Student: The target is the U-box domain of the Arabidopsis thaliana E3 ubiquitin-protein ligase PUB22.

Target sequence: EIPSFFLCPISLDIMKDPVIVSTGITYDRESIEKWLFSGKKNSCPVTKQVITETDLTPNHTLRRLIQSWCTLNASY

Starting antibody Fv: VH: QVQLVQSGAEVKKPGASVKVSCKASGYDDDFYYMHWVRQAPGQRLEWMGWIHLDNGKTRYSQKFQDRVTITRDTSTTTAYMELSSLRSEDTAVYYCALGEVGRSAGPQNIWGQGTMVTVSS VL: DIVMTQSPDSLAVSLGERATINCKSSQSLLWEGTNKYYLAWYQQKPGQPPNLLIYWASTRASGVPDRFSGSGSGTDFTLTISSLQAEDVAVYYCHQGYSEPYTFGGGTKVEIK

Computed backbone of the complex, before any changes:
């Protein structure tokens, strides 16, 4: 079905804007920003390690892979 | 400490609907999904769907998608599961359960006490 | 849907001896982005909701005694109770939280021999 590496561990949905955090985990930007800024958390949801930087790095390759997959599977 | 308290047992006739409530208390500021899971007598557990308690987004098992509606009331911290067009096969204990973001997808450590729904003619 | 197959269906074990329960999934439960297996084990006693024992295949949930351990990878997973206690009489379920619909195994009833 949907490959798990296309799914955000927070939203459990296909990522629209995948961003990588300092722990190496990729999340959808909207979800991780809400977790960190609106939820007043300072840790990676998966690893529980402190994210010492709020700099979210776009995962451009993953974004392109997701977009390509969605085009081939237009119903998603 | 977070606790989930569900509404009481229900007896329904085929074709009716049932709405089970699940009130969360002691709610932490961690992000949670509220899952609904049922268990027919002597059978395995069966996931029905979840609702994100903060934003109301829902996901349903395809098996139940045309008959189940999961909602929540943020002012009372209560989730609801409504199952329509009841059949005798829907006789089961219905559980709500919390899933912590970032762990496993699905229910985890906090479960309601269960609500028995009996469907009989 | 991911099919979860448990074995055996029931198991009788003497107090203090080891109980071993197996679970097979119809596909890999590895979430590659997190490098975790989304396999959990639950204990359920009559009239009670399930109680989480193990998540991520091998991580004990808070408050779970050390005699419970999980192992396995890919599609093959095992729950081990190293020294069975009277209070461990229950039905045990494996569960995959990898892909919707999240599915449970058929259960293994553990009894005192």
């Amino acid at each position: 079905e949907i490959p798990s590496f296309f799914l955000c561990p927070i939203s459990l949905d296909i990522m629209k804007d995948p961003v990588i955090v300092s722990t190496g985990i990729t999340y959808d930007r909207e979800s991780i920003e809400k977790w960190l800024f609106s939820g007043k958390k300072n840790s990676c949801p998966v690893t529980k390690q402190v994210i010492t930087e709020t700099d979210l790095t776009p995962n451009h390759t993953l974004r392109r892979l997701i977009q390509s997959w969605c085009t081939l599977n237009a119903s998603y | 400490q977070v606790q989930l308290v569900q509404s009481g047992a229900e007896v329904k006739k085929p074709g009716a609907s049932v709405k089970v409530s699940c009130k969360a208390s002691g709610y932490d500021d961690d992000f949670y999904y509220m899952h609904w899971v049922r268990q027919a007598p002597g059978q395995r557990l069966e996931w029905m769907g979840w609702i994100h308690l903060d934003n109301g987004k829902t996901r349903y098992s395809q098996k139940f998608q045309d008959r189940v509606t999961i909602t929540r009331d943020t002012s009372t911290t209560t989730a609801y599961m409504e199952l329509s067009s009841l059949r005798s096969e829907d006789t089961a204990v219905y559980y709500c359960a919390l899933g912590e973001v970032g762990r496993s997808a699905g229910p985890q450590n906090i479960w309601g006490q269960g609500t028995m729904v009996t469907v009989s003619s | 849907d991911i099919v979860m197959t448990q074995s055996p269906d029931s198991l009788a074990v003497s107090l203090g001896e080891r109980a071993t329960i197996n679970c097979k999934s119809s596909q890999s439960l590895l979430w590659e982005g997190t490098n975790k297996y989304y396999l959990a084990w639950y204990q359920q006693k009559p009239g009670q909701p399930p109680n989480l024992l193990i998540y991520w295949a091998s991580t004990r949930a808070s408050g779970v005694p050390d005699r419970f351990s999980g192992s396995g990878s890919g599609t093959d997973f095992t729950l081990t109770i190293s020294s069975l206690q009277a209070e461990d009489v229950a039905v045990y379920y494996c569960h995959q939280g990898y892909s919707e619909p999240y599915t449970f195994g058929g259960g293994t009833k553990v009894e005192i021999k």

Tutor: Every structure and effect described here is computed by a model rather than measured.

Student: I number each chain sequentially, with H: for heavy, L: for light and no prefix for the target. What is the predicted effect on binding of the first trial, H:V101→W, H:G102→V, L:G33→W and L:T34→F?

Tutor: Strongly negative, so the starting design remains the incumbent, our best so far. In it, H:V101 rests against I10 and W35, and L:T34 against P9 and V46, while both glycines graze the target. The variant has no reliable predicted placement. All four changes add bulk, so crowding is plausible, but none can be blamed individually.

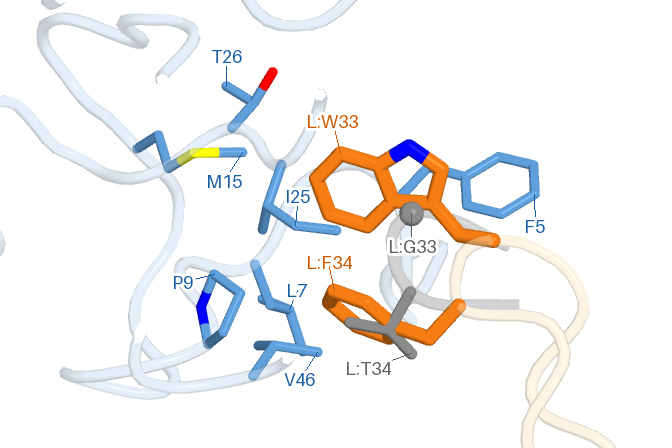
L:G33→W and L:T34→F near F5, P9, I25 and V46, with old side chains gray, new ones orange and target residues blue. In every panel, a dashed line is a polar contact in that particular model; the text counts only contacts that most of the models share.

Student: Does H:R59→G strengthen the modelled hold on the target?

Tutor: No, predicted binding gets much weaker. This CDR-H2 arginine hydrogen-bonds to the backbone of L12, in a target loop. Glycine cannot reach across and may also loosen the binder locally, though the variant's position is too uncertain to tell.

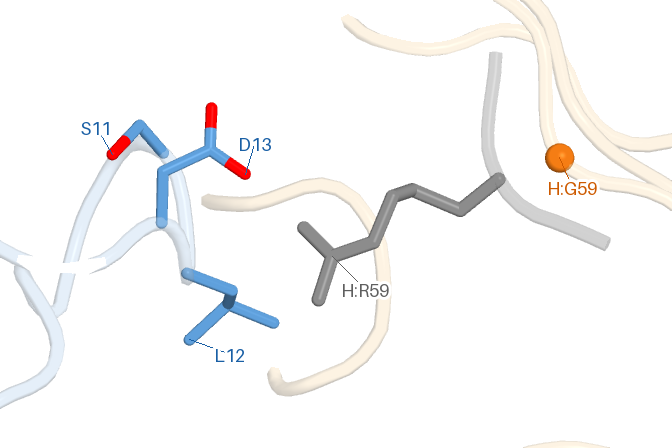
H:R59→G beside S11, L12 and D13.

Student: Is H:D54→P predicted to bind better, worse or the same as the incumbent?

Tutor: Far worse. H:D54, also in CDR-H2, forms a salt bridge with K34 on a target helix. Proline removes the charge and restricts the backbone, and either could explain why no dependable complex emerges.

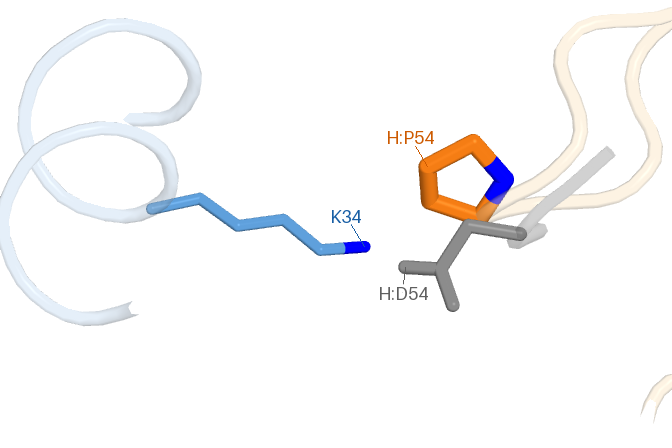
H:D54→P beside K34.

Student: What is the expected effect of combining H:D30→S, H:F31→L, L:L30→K and L:Y102→I?

Tutor: Strongly negative. H:F31 in CDR-H1 lies against K34, W35 and G39, whereas H:D30 has no consistent contact, and L:L30 and L:Y102 only brush S4 and L12, respectively. Losing the phenylalanine ring is a reasonable suspect, but the changes come together and leave no trustworthy arrangement to inspect.

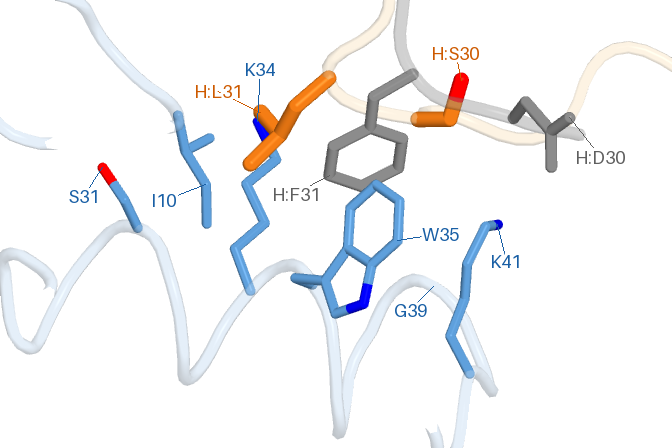
H:F31→L and H:D30→S near K34, W35, G39 and K41.

Student: Does H:V101→N tighten predicted binding?

Tutor: No, it is expected to weaken sharply, and the model cannot settle on a placement. This CDR-H3 valine meets the hydrophobic I10 and W35. Asparagine is similar in size but polar, so it probably suits that patch poorly.

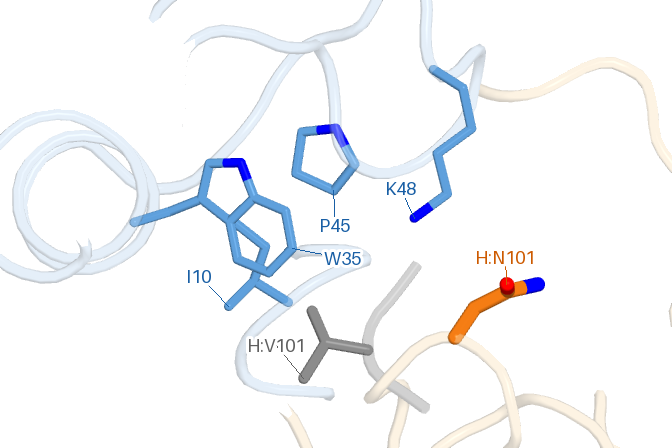
H:V101→N near I10 and W35, with the variant overlaid on the earlier design's pose.

Student: How does L:G33→N compare with the incumbent?

Tutor: Far better in predicted binding, and it becomes the incumbent. The CDR-L1 glycine only skims I25. Asparagine fits against F5 and T26 and hydrogen-bonds to the backbone of T26, in a strand. Elsewhere, L:W31 gains contact with P9, and L:W56 with V46. The small amide seems to anchor the loop and help seat the light chain.

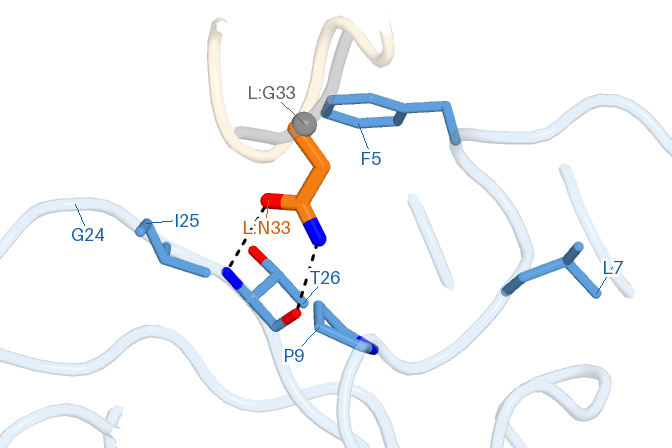
L:G33→N near F5, I25 and T26.

Student: With that carried forward, what effect does H:R103→S have?

Tutor: Negative for predicted binding, so arginine stays. H:R103 in CDR-H3 puts a positive charge near K48, but also leans against that lysine. Serine merely grazes P45. The lost contact apparently outweighs any relief from repulsion.

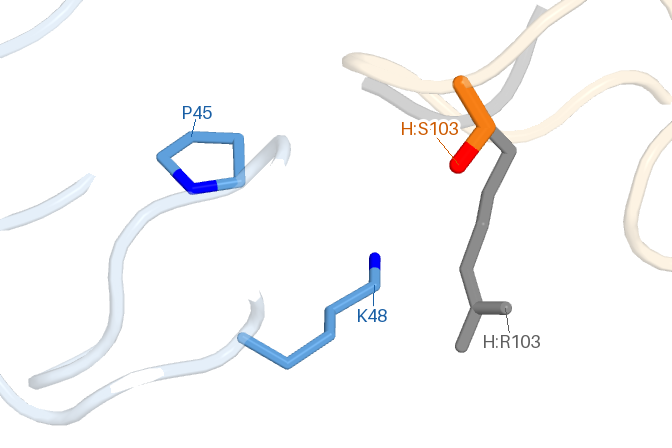
H:R103→S near P45 and K48.

Student: Does L:T34→W strengthen the computed grip?

Tutor: No, predicted binding is much weaker. This CDR-L1 threonine sits against V46, and the variant has no credible docking arrangement. Space may be tight here, which would also fit the earlier combination containing phenylalanine at this position.

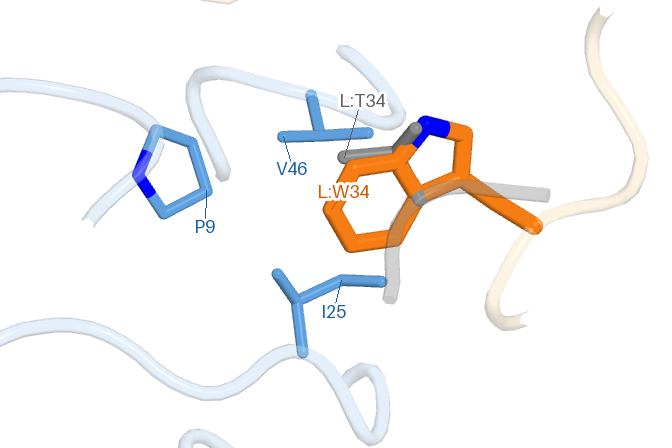
L:T34→W near P9, I25 and V46.

Student: Is the variant with H:F31→L, H:Y33→R, H:R59→Y and L:Y98→F better, worse or the same?

Tutor: Far worse, by prediction. In the incumbent, H:F31 touches W35 and G39, H:Y33 covers L12 and hydrogen-bonds to the I10 backbone, H:R59 bonds to the L12 backbone, and L:Y98 bonds to S4. The changes could disturb any of these, and without a reliable complex their effects cannot be separated.

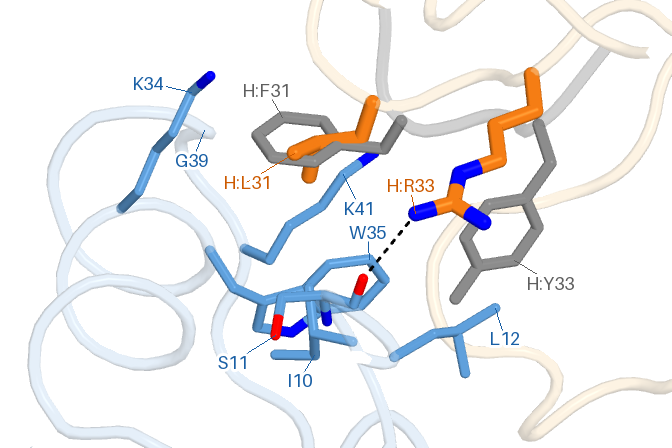
H:Y33→R and H:F31→L near I10, L12, W35 and G39.

Student: What do H:F31→I, H:R59→H, H:V101→N and L:W56→P together do to binding?

Tutor: The predicted effect is strongly negative, with the binder's placement unresolved. The original residues meet W35, G39, L12, I10 and V46 between them. H:V101→N is damaging alone in the starting design, so it may be enough here, though the others could contribute.

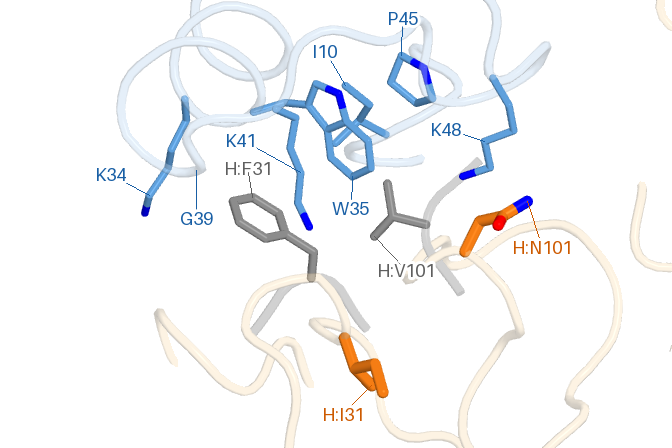
H:F31→I and H:V101→N near I10, W35 and G39, with the variant overlaid on the earlier design's pose.

Student: Does L:Y98→H strengthen the hold?

Tutor: Yes, predicted binding improves, making this the incumbent. The CDR-L3 tyrosine presses on S4 and hydrogen-bonds to it, while histidine touches it only lightly. L:E32 gains a hydrogen bond to S4, and L:W31 loses its bond to the S4 backbone and its contact with L12. The smaller ring may let CDR-L1 resettle, but these contacts don't clearly explain the gain.

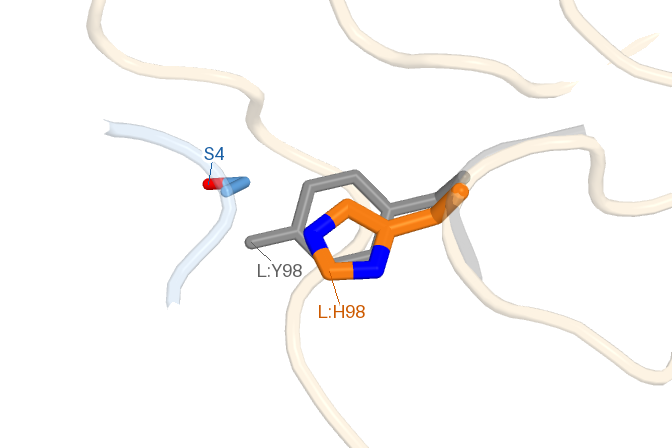
L:Y98→H beside S4.

Student: Is L:W31→N better, worse or the same as that incumbent?

Tutor: Better in predicted binding, and it is kept. Tryptophan lies across S4, L7 and P9, whereas asparagine hardly reaches S4. However, L:E32 gains a backbone hydrogen bond to S4, and L:N33 bonds to the L7 backbone, although H:R103 stops resting against K48. Removing bulk may let neighbouring CDR-L1 residues approach more favorably.

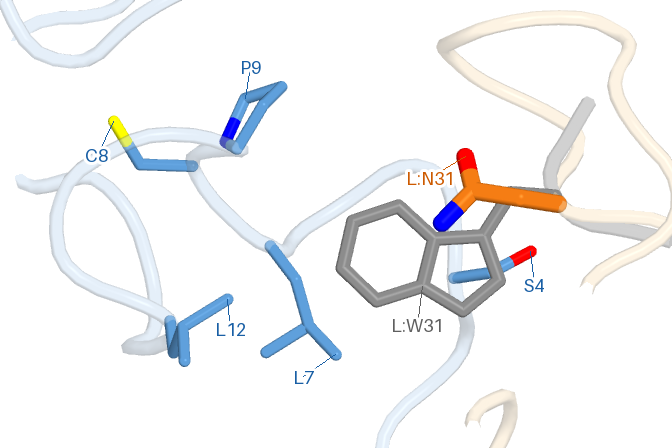
L:W31→N near S4, L7 and P9.

Student: What is the effect of H:G102→E, H:S104→G, H:P107→T and L:E32→L together?

Tutor: Positive for predicted binding, so all four enter the incumbent. Where glycine skims P9, P45 and V46, H:E102 lies against W35 and K48 and makes a backbone hydrogen bond to K48. H:104 and H:107 have no stable target contact before or after. L:L32 keeps the contact with F5 but drops the backbone bond to S4.

Elsewhere, H:F31 gains I10 and K41, and L:N31 gains F5. The salt bridge from H:E100 to K48 disappears, as do the charge clash of H:R103 with K48 and the bond from L:N33 to L7. Glutamate's longer side chain plausibly fills space beside W35, but no variant isolates it.

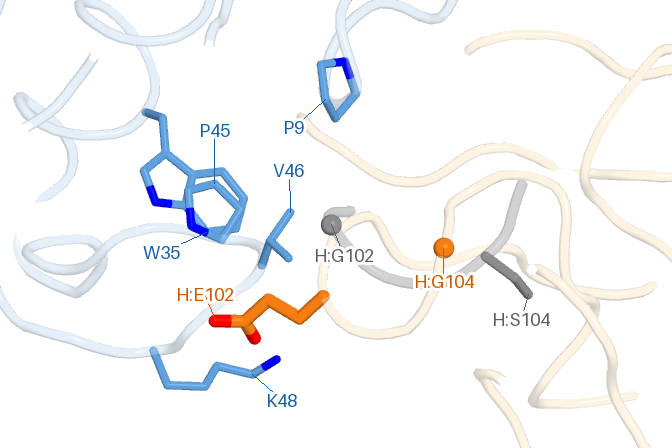
H:G102→E and H:S104→G with W35, P45, V46 and K48.

Student: Does L:W56→H make the hold stronger?

Tutor: No, predicted binding weakens, so tryptophan stays. Its large ring reaches V46 from CDR-L2, while histidine makes no lasting contact. The H:E102 backbone bond to K48 also goes, along with the contacts of L:N31 with F5 and L:H98 with S4. A new salt bridge from H:R59 to D13 apparently cannot compensate.

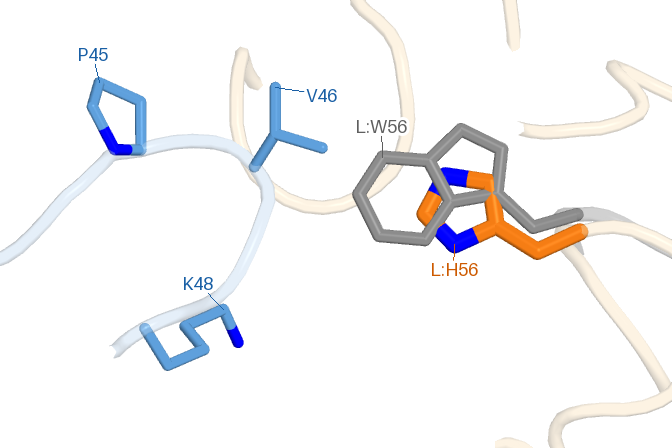
L:W56→H near P45, V46 and K48.

Student: And is H:Y33→F better, worse or the same?

Tutor: About the same in predicted binding, and the incumbent stands. The CDR-H1 tyrosine hydrogen-bonds to the backbones of I10 and S11 and covers L12. Phenylalanine lacks the hydroxyl but nestles against those same residues, while H:F31 loses contact with K41. This suggests the ring matters more than its hydrogen bonds.

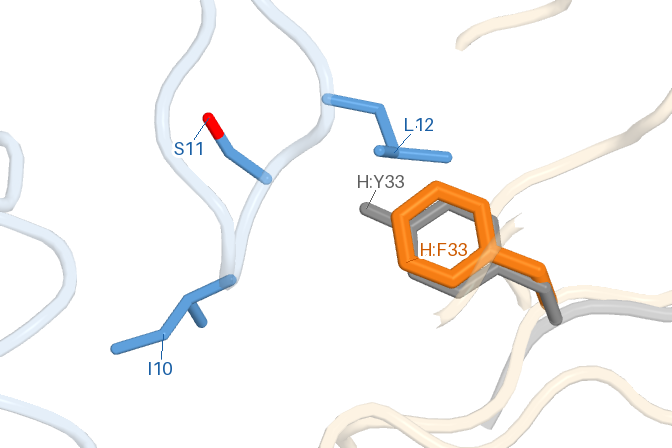
H:Y33→F beside I10, S11 and L12.

Student: Which design comes out best overall?

Tutor: The one carrying H:G102→E, H:S104→G, H:P107→T, L:W31→N, L:E32→L, L:G33→N and L:Y98→H. It is predicted to bind far better than the start, with a confidently modelled interface.

Final sequence: VH: QVQLVQSGAEVKKPGASVKVSCKASGYDDDFYYMHWVRQAPGQRLEWMGWIHLDNGKTRYSQKFQDRVTITRDTSTTTAYMELSSLRSEDTAVYYCALGEVERGAGTQNIWGQGTMVTVSS VL: DIVMTQSPDSLAVSLGERATINCKSSQSLLNLNTNKYYLAWYQQKPGQPPNLLIYWASTRASGVPDRFSGSGSGTDFTLTISSLQAEDVAVYYCHQGHSEPYTFGGGTKVEIK

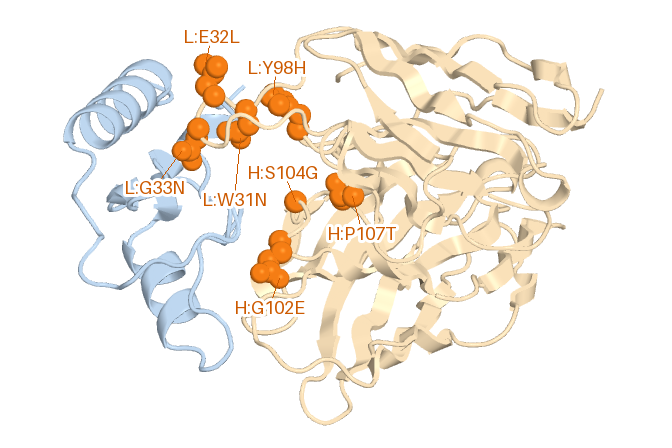
The whole final complex, with the target pale blue, the binder pale orange and side chains that differ from the start as orange spheres.

Student: What does this target want from a binder?

Tutor: On the heavy chain, the predictions favor hydrophobic cover for I10 and W35, from aromatic H:F31 and compact H:V101, with H:E102 alongside reaching K48. L12 is covered by H:W50, H:A105 and a ring at H:33, either tyrosine or phenylalanine, while H:R59 bonds to its backbone. Complementary charges surround this core: H:D29 with K41, H:D54 with K34 and H:K57 with D13.

On the light chain, they favor above all asparagine at L:33, meeting F5 and the T26 backbone. Smaller polar residues do better than the large aromatics at L:31 and L:98, and in the final complex L:N31 joins L:L32 against F5 while L:H98 hydrogen-bonds to S4. V46 is best served by modest L:T34 and large L:W56, with L:K36 also in contact.

The predictions argue against bulky aromatics at L:34, a polar amide at H:101, glycine at H:59, proline at H:54 and histidine at L:56. They also caution against trimming a residue such as H:R103 merely because it lies near a like charge.